Nanobody variants against Escherichia peptidase S24

A loop glutamate, set just beyond a largely hydrophobic strand, marked the site on Escherichia peptidase S24 where a nanobody was modelled. In the starting design, CDR3 arginines formed salt bridges with this glutamate, while CDR1 and CDR2 covered neighboring surface. All structures and outcomes described here were computed, and none was checked by experiment.

Target sequence: MKNSSITSCVQLVGEIPANTFAVVLESDSMSTSGGGVSIPNGSTVFVAPDRTAQPGNIVLALPKGTTTPVIRKLEIEGPDILLVPTNPRYPSIMLDDLSCILGVCFKIQQDI

Starting nanobody sequence: EVQLVESGGGLVQAGGSLRLSCAASGFTSPIPMMDWYRQAPGKQRVVVASIRYSGGATYSNSVKGRFTISRDNAKNTVYLQMNSLKPEDTAVYYCAATTIYRLRNARTYWGQGTQVTVSS

Co-folded model of the target and the binder:
Amino acid sequence: MKNSSITSCVQLVGEIPANTFAVVLESDSMSTSGGGVSIPNGSTVFVAPDRTAQPGNIVLALPKGTTTPVIRKLEIEGPDILLVPTNPRYPSIMLDDLSCILGVCFKIQQDI
Amino acid sequence: EVQLVESGGGLVQAGGSLRLSCAASGFTSPIPMMDWYRQAPGKQRVVVASIRYSGGATYSNSVKGRFTISRDNAKNTVYLQMNSLKPEDTAVYYCAATTIYRLRNARTYWGQGTQVTVSS
Repeated sequence: MKNSSITSCVQLVGEIPANTFAVVLESDSMSTSGGGVSIPNGSTVFVAPDRTAQPGNIVLALPKGTTTPVIRKLEIEGPDILLVPTNPRYPSIMLDDLSCILGVCFKIQQDI
Repeated sequence: EVQLVESGGGLVQAGGSLRLSCAASGFTSPIPMMDWYRQAPGKQRVVVASIRYSGGATYSNSVKGRFTISRDNAKNTVYLQMNSLKPEDTAVYYCAATTIYRLRNARTYWGQGTQVTVSS
């Protein structure tokens, strides 16, 4: 992996919490040209595992019964809890509860 | 090398208590999720309790109100406080840690297990 290591880059910014970890998004599920948040395929995504997820946050989740984590927007609509991609080619995922959310994504870094 | 080492199992009378510990070593980043599973003889291994890095916990219905999962992130250790134990809680208890380095797959690491035996 190129310079997307979670080590020295995280520590140099100074505002990144010490308990932050990084993952590489290997999907275009959060890519969009339509405004709002866009996370390109290949981006390094910084995750705060100790932050409580709120509606509208971008989250890292591992839905029950799966082995492939996802990065999605958390939305709550009435009783429904949804993990929503910004790329409409991908389906939303309905959750029973928030237990599969592993952290809140708050920063991306990509090499161009 | 990543290791998970459980301890605290043993023989206890029904109604008693035990506290299990699992020390995780060799991890270079925060562990987003840690779990306790159990496997009774002839049964599948099933989740008992899960805890996120933030401390948020979930429990199987069979242990709610009796078991409490907790973690000490500074020590990379997860605990299971087991109260009001019943003979049906007899099982090998396993610690599991789930990490994510790349989004293609989560990686789950397992300990060797610790025996809990609850006598009537």

Residues are numbered sequentially along each chain, without an antibody numbering scheme. Each round made one mutation in the nanobody and compared the result with the running best.

Round 1 changed L to R at position 103 in CDR3, where leucine lay against target V23, L25, P69 and I71. The mutation was computed to be favorable and was kept. Arginine lay along target A22, V23 and V24, and its backbone hydrogen-bonded to that of V24. This pairing, with gains elsewhere, may have outweighed the loss of the salt bridge between binder R102 and target E26.

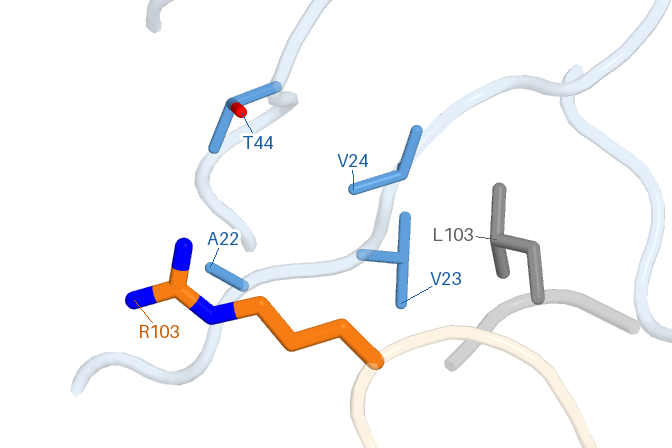
L to R at position 103, with the old side chain gray, the new one orange, and target A22, V23 and V24 blue. Dashes in these pictures mark polar contacts in a single prediction; only those that persist from model to model count as bonds in the text.

Round 2 changed R to S at position 104, whose arginine rested against target E26. This was predicted to weaken binding greatly. The variant could not be placed reliably, perhaps because serine was too small to cover this edge of the site.

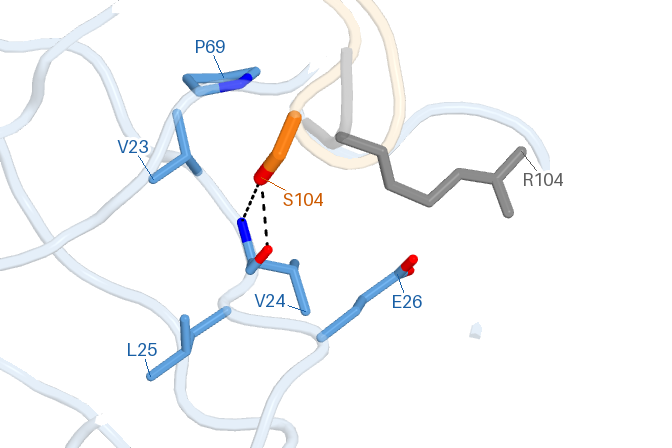
R to S at position 104, near target L25, E26 and P69.

Round 3 changed S to Y at position 54 in CDR2. Serine touched target D50 and shared a backbone hydrogen bond with target P49. The mutation was predicted to be neutral, and serine stayed. Tyrosine kept the D50 contact but lost the hydrogen bond, and its ring found no new partner.

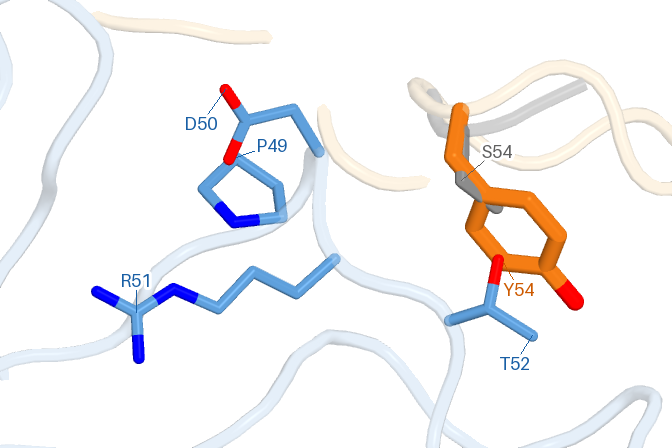
S to Y at position 54, beside target P49 and D50.

Round 4 changed S to F at position 54, again replacing the serine beside target P49 and D50. The predicted effect was strongly negative, and no dependable binding mode emerged. Since phenylalanine is tyrosine without the hydroxyl, the position may have needed a polar group.

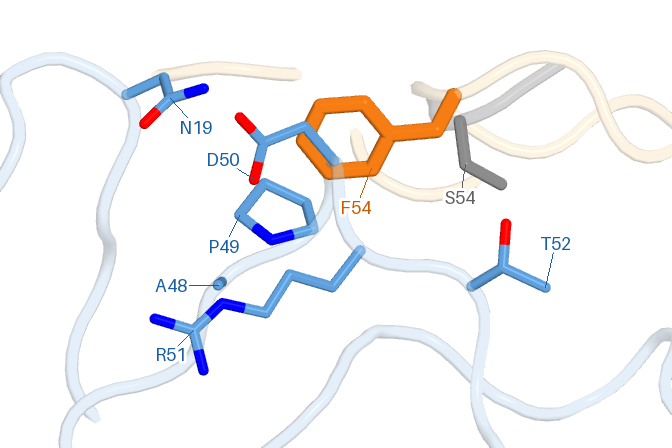
S to F at position 54, overlaid on the earlier pose near target P49, D50 and R51.

Round 5 changed R to F at position 103, where arginine ran along target A22 to V24. This was computed to be highly unfavorable. The complex was too uncertain for its contacts to be read, although a rigid ring may have fitted the strand less well than a flexible chain.

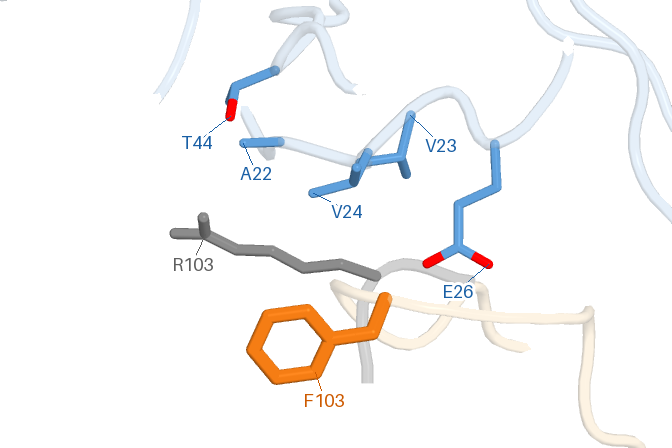
R to F at position 103, with target A22, V23 and V24.

Round 6 changed I to L at position 100 in CDR3. Isoleucine sat in a hydrophobic patch formed by target F21, V23, L60 and P69. The mutation was predicted to be severely deleterious and left no trustworthy pose. The two residues are isomers, so the patch probably selected for shape as well as hydrophobicity.

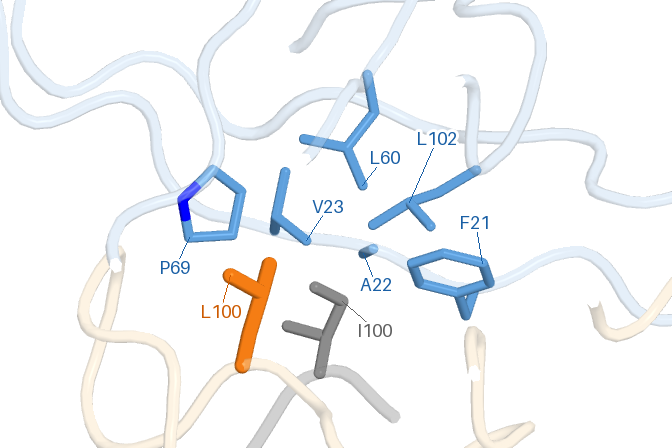
I to L at position 100, among target F21, V23, L60 and P69.

Round 7 changed S to T at position 54, where serine still met target P49 and D50. Binding was predicted to weaken sharply, and the nanobody's placement became uncertain. Threonine retains a hydroxyl, but its branch next to the backbone may have crowded the loop.

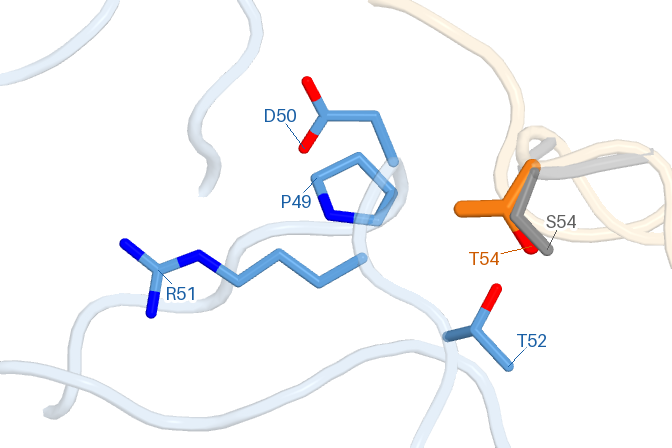
S to T at position 54, overlaid on the earlier pose beside target P49 to T52.

Round 8 changed R to F at position 52 in CDR2. Arginine touched target S99 and hydrogen-bonded to its backbone. The computed effect was strongly negative, with no reliable complex. A likely reason was that phenylalanine's side chain cannot donate such a bond.

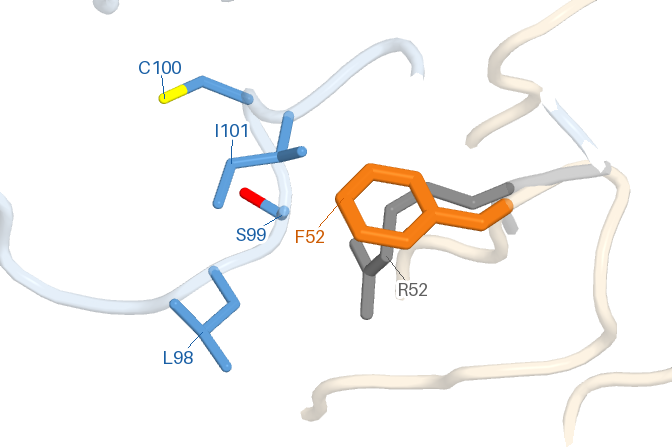
R to F at position 52, near target L98, S99 and I101.

Round 9 changed S to N at position 54, replacing the serine that contacted target D50 and the P49 backbone. This was predicted to strengthen binding, and the variant became the running best. Asparagine stayed against D50 and exchanged the P49 bond for one to the backbone of target R51, which its longer polar side chain was probably better able to reach.

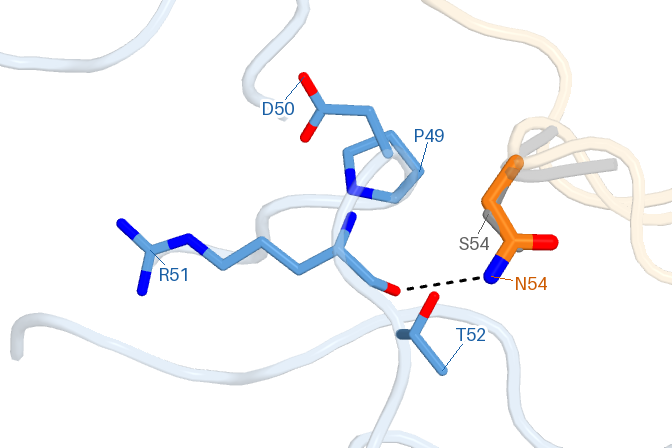
S to N at position 54, with target P49, D50 and R51.

Round 10 changed N to D at position 54, where asparagine engaged target D50 and R51. Predicted binding was essentially unchanged, so asparagine remained. Aspartate kept the D50 contact and hydrogen-bonded to target T52 instead, suggesting that a similarly shaped polar group could serve even when charged.

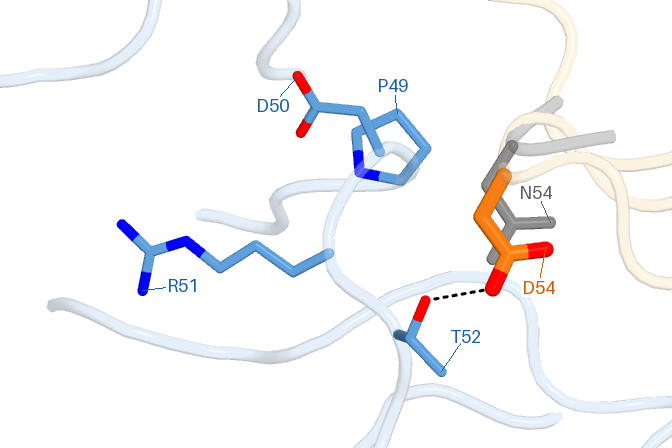
N to D at position 54, with target D50, R51 and T52.

Round 11 changed Y to L at position 53, whose tyrosine spanned target N19, P49 and D50. The mutation was computed to be very unfavorable. No credible pose resulted, possibly because leucine lacked the breadth and polar tip to bridge these loops.

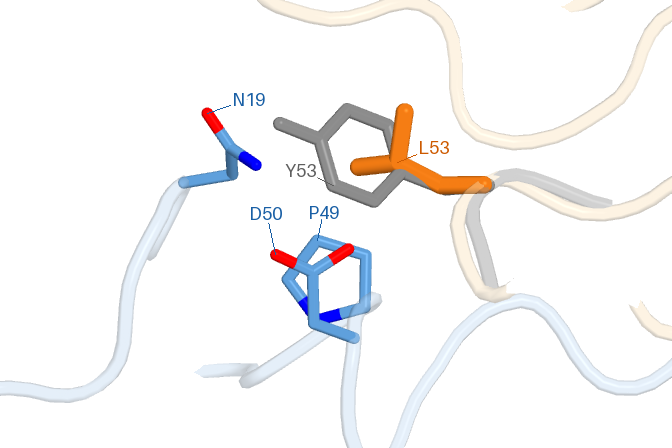
Y to L at position 53, near target N19, P49 and D50.

Round 12 repeated R to F at position 103, now with binder N54 present. Arginine touched target A22 and V23 and paired with the V24 backbone. The predicted effect was negative, though less severe than before. Phenylalanine retained the backbone bond and the A22 contact but lost V23, again suggesting an awkward fit for a ring.

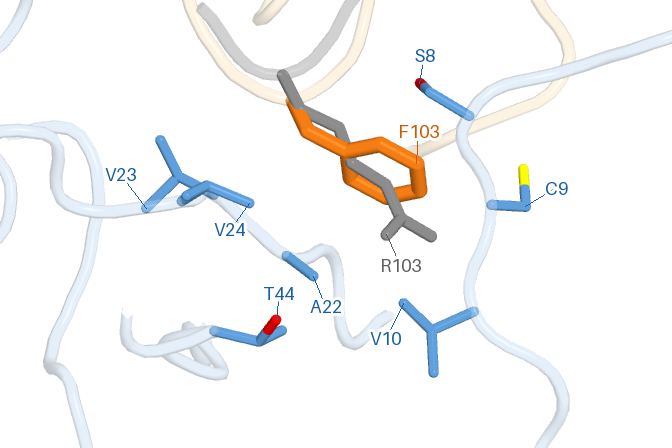
R to F at position 103 in the N54 nanobody, beside target A22, V23 and V24.

Round 13 changed R to T at position 103, replacing the same arginine along target A22 to V24. The mutation was predicted to be beneficial and was carried forward. Threonine kept the V24 bond, nestled against target L25 and I71, and hydrogen-bonded to the backbone of target E26. Binder Y101 also paired with the V24 backbone, although binder N54 lost its bond to target R51. A small side chain bearing both a methyl and a hydroxyl seemed to suit this mix of nonpolar surface and exposed backbone.

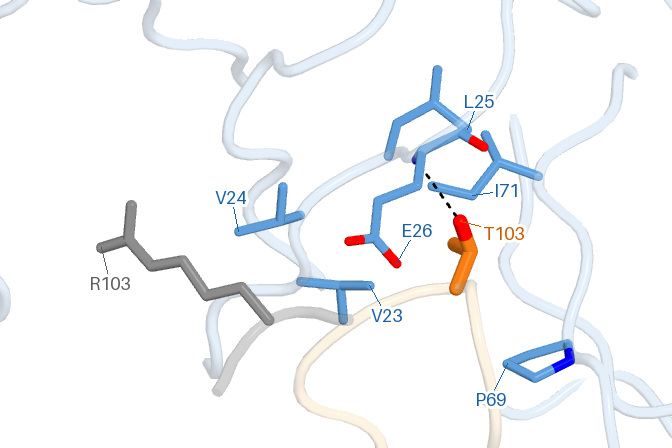
R to T at position 103, with the old binder overlaid on the new pose near target V24, L25, E26 and I71.

Round 14 changed R to H at position 104, where arginine met target E26 through close contact, a salt bridge and a backbone hydrogen bond. The computed effect was neutral, and arginine was retained. Histidine preserved only the backbone bond, implying that this salt bridge was dispensable.

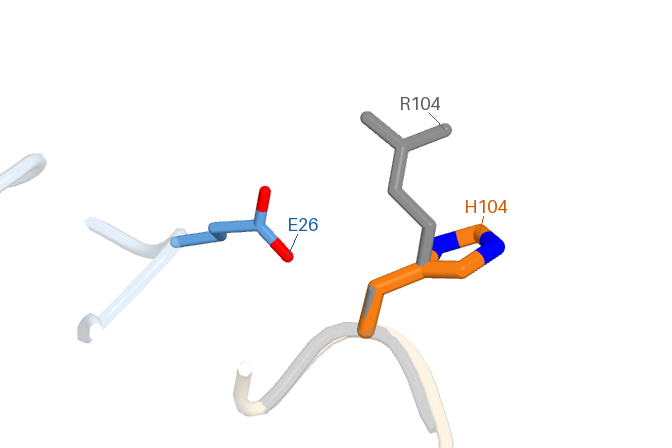
R to H at position 104, beside target E26.

Round 15 changed T to Y at position 103. Threonine touched target L25 and I71 and bonded to the V24 and E26 backbones. The mutation was predicted to weaken binding substantially. Tyrosine kept the V24 bond but lay against target A22 and V23, giving up the other contacts, and binder Y101 lost its pairing with V24. The ring was probably too large for the space threonine had occupied.

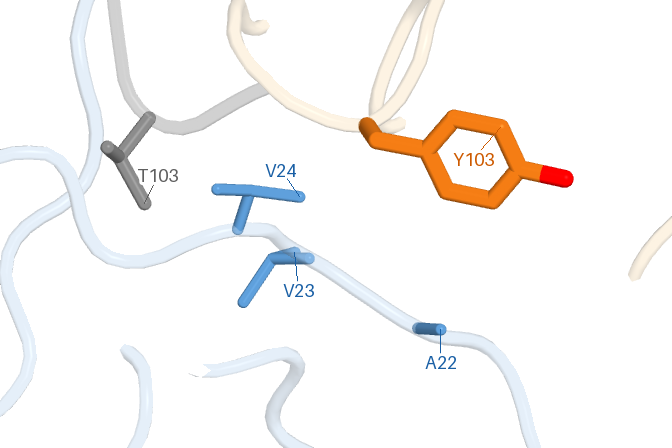
T to Y at position 103, with the old binder overlaid on the new pose near target A22, V23 and V24.

Round 16 changed T to I at position 103, replacing the threonine seated against target V24 to E26 and I71. This was computed to be strongly unfavorable. Isoleucine kept the V24 bond and touched target V23, L25, P69, V70 and I71, but made no bond to E26. Broader hydrophobic contact apparently could not replace the hydroxyl.

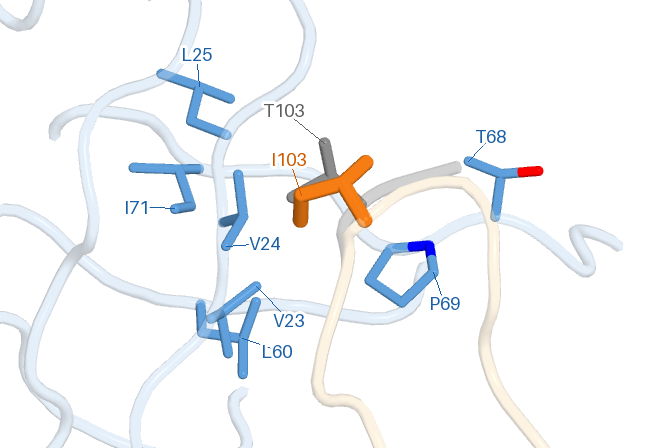
T to I at position 103, among target V23, L25, P69 and I71.

The best design overall came from round 13 and was predicted to bind far better than the start. It carried S to N at position 54 and, by way of arginine, L to T at position 103, and its interface was modelled with confidence.

Final nanobody sequence: EVQLVESGGGLVQAGGSLRLSCAASGFTSPIPMMDWYRQAPGKQRVVVASIRYNGGATYSNSVKGRFTISRDNAKNTVYLQMNSLKPEDTAVYYCAATTIYRTRNARTYWGQGTQVTVSS

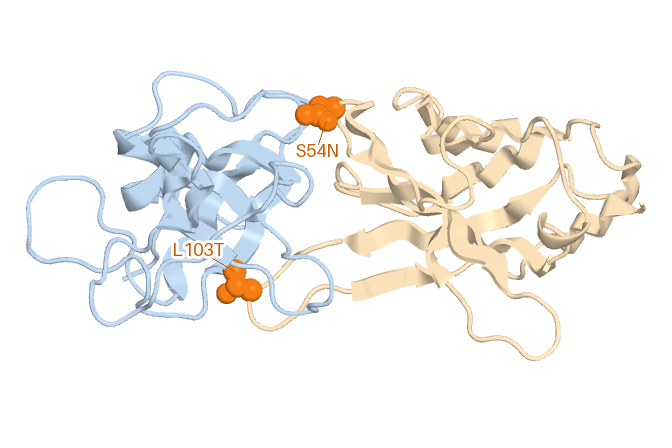
The final complex, with the target pale blue, the binder pale orange, and the changed side chains N54 and T103 as orange spheres.

Taken together, the predictions favored a CDR3 whose backbone paired with target V24 at binder positions 101 and 103. Threonine served best at 103, where it could meet target L25 and I71 while bonding to the E26 backbone. Isoleucine was preferred at 100, against target V23, L60 and P69. Binder R102 and R104 faced target E26, with histidine an acceptable alternative at 104. In CDR2, the predictions favored a hydrogen-bonding arginine at 52, tyrosine at 53, and asparagine or aspartate at 54. CDR1 residues P30, P32 and M33 covered the region around target F21 and L102 but were never varied. The predictions argued against aromatic or purely hydrophobic side chains at 103, leucine at 53 or 100, phenylalanine at 52 or 54, threonine at 54, and serine at 104.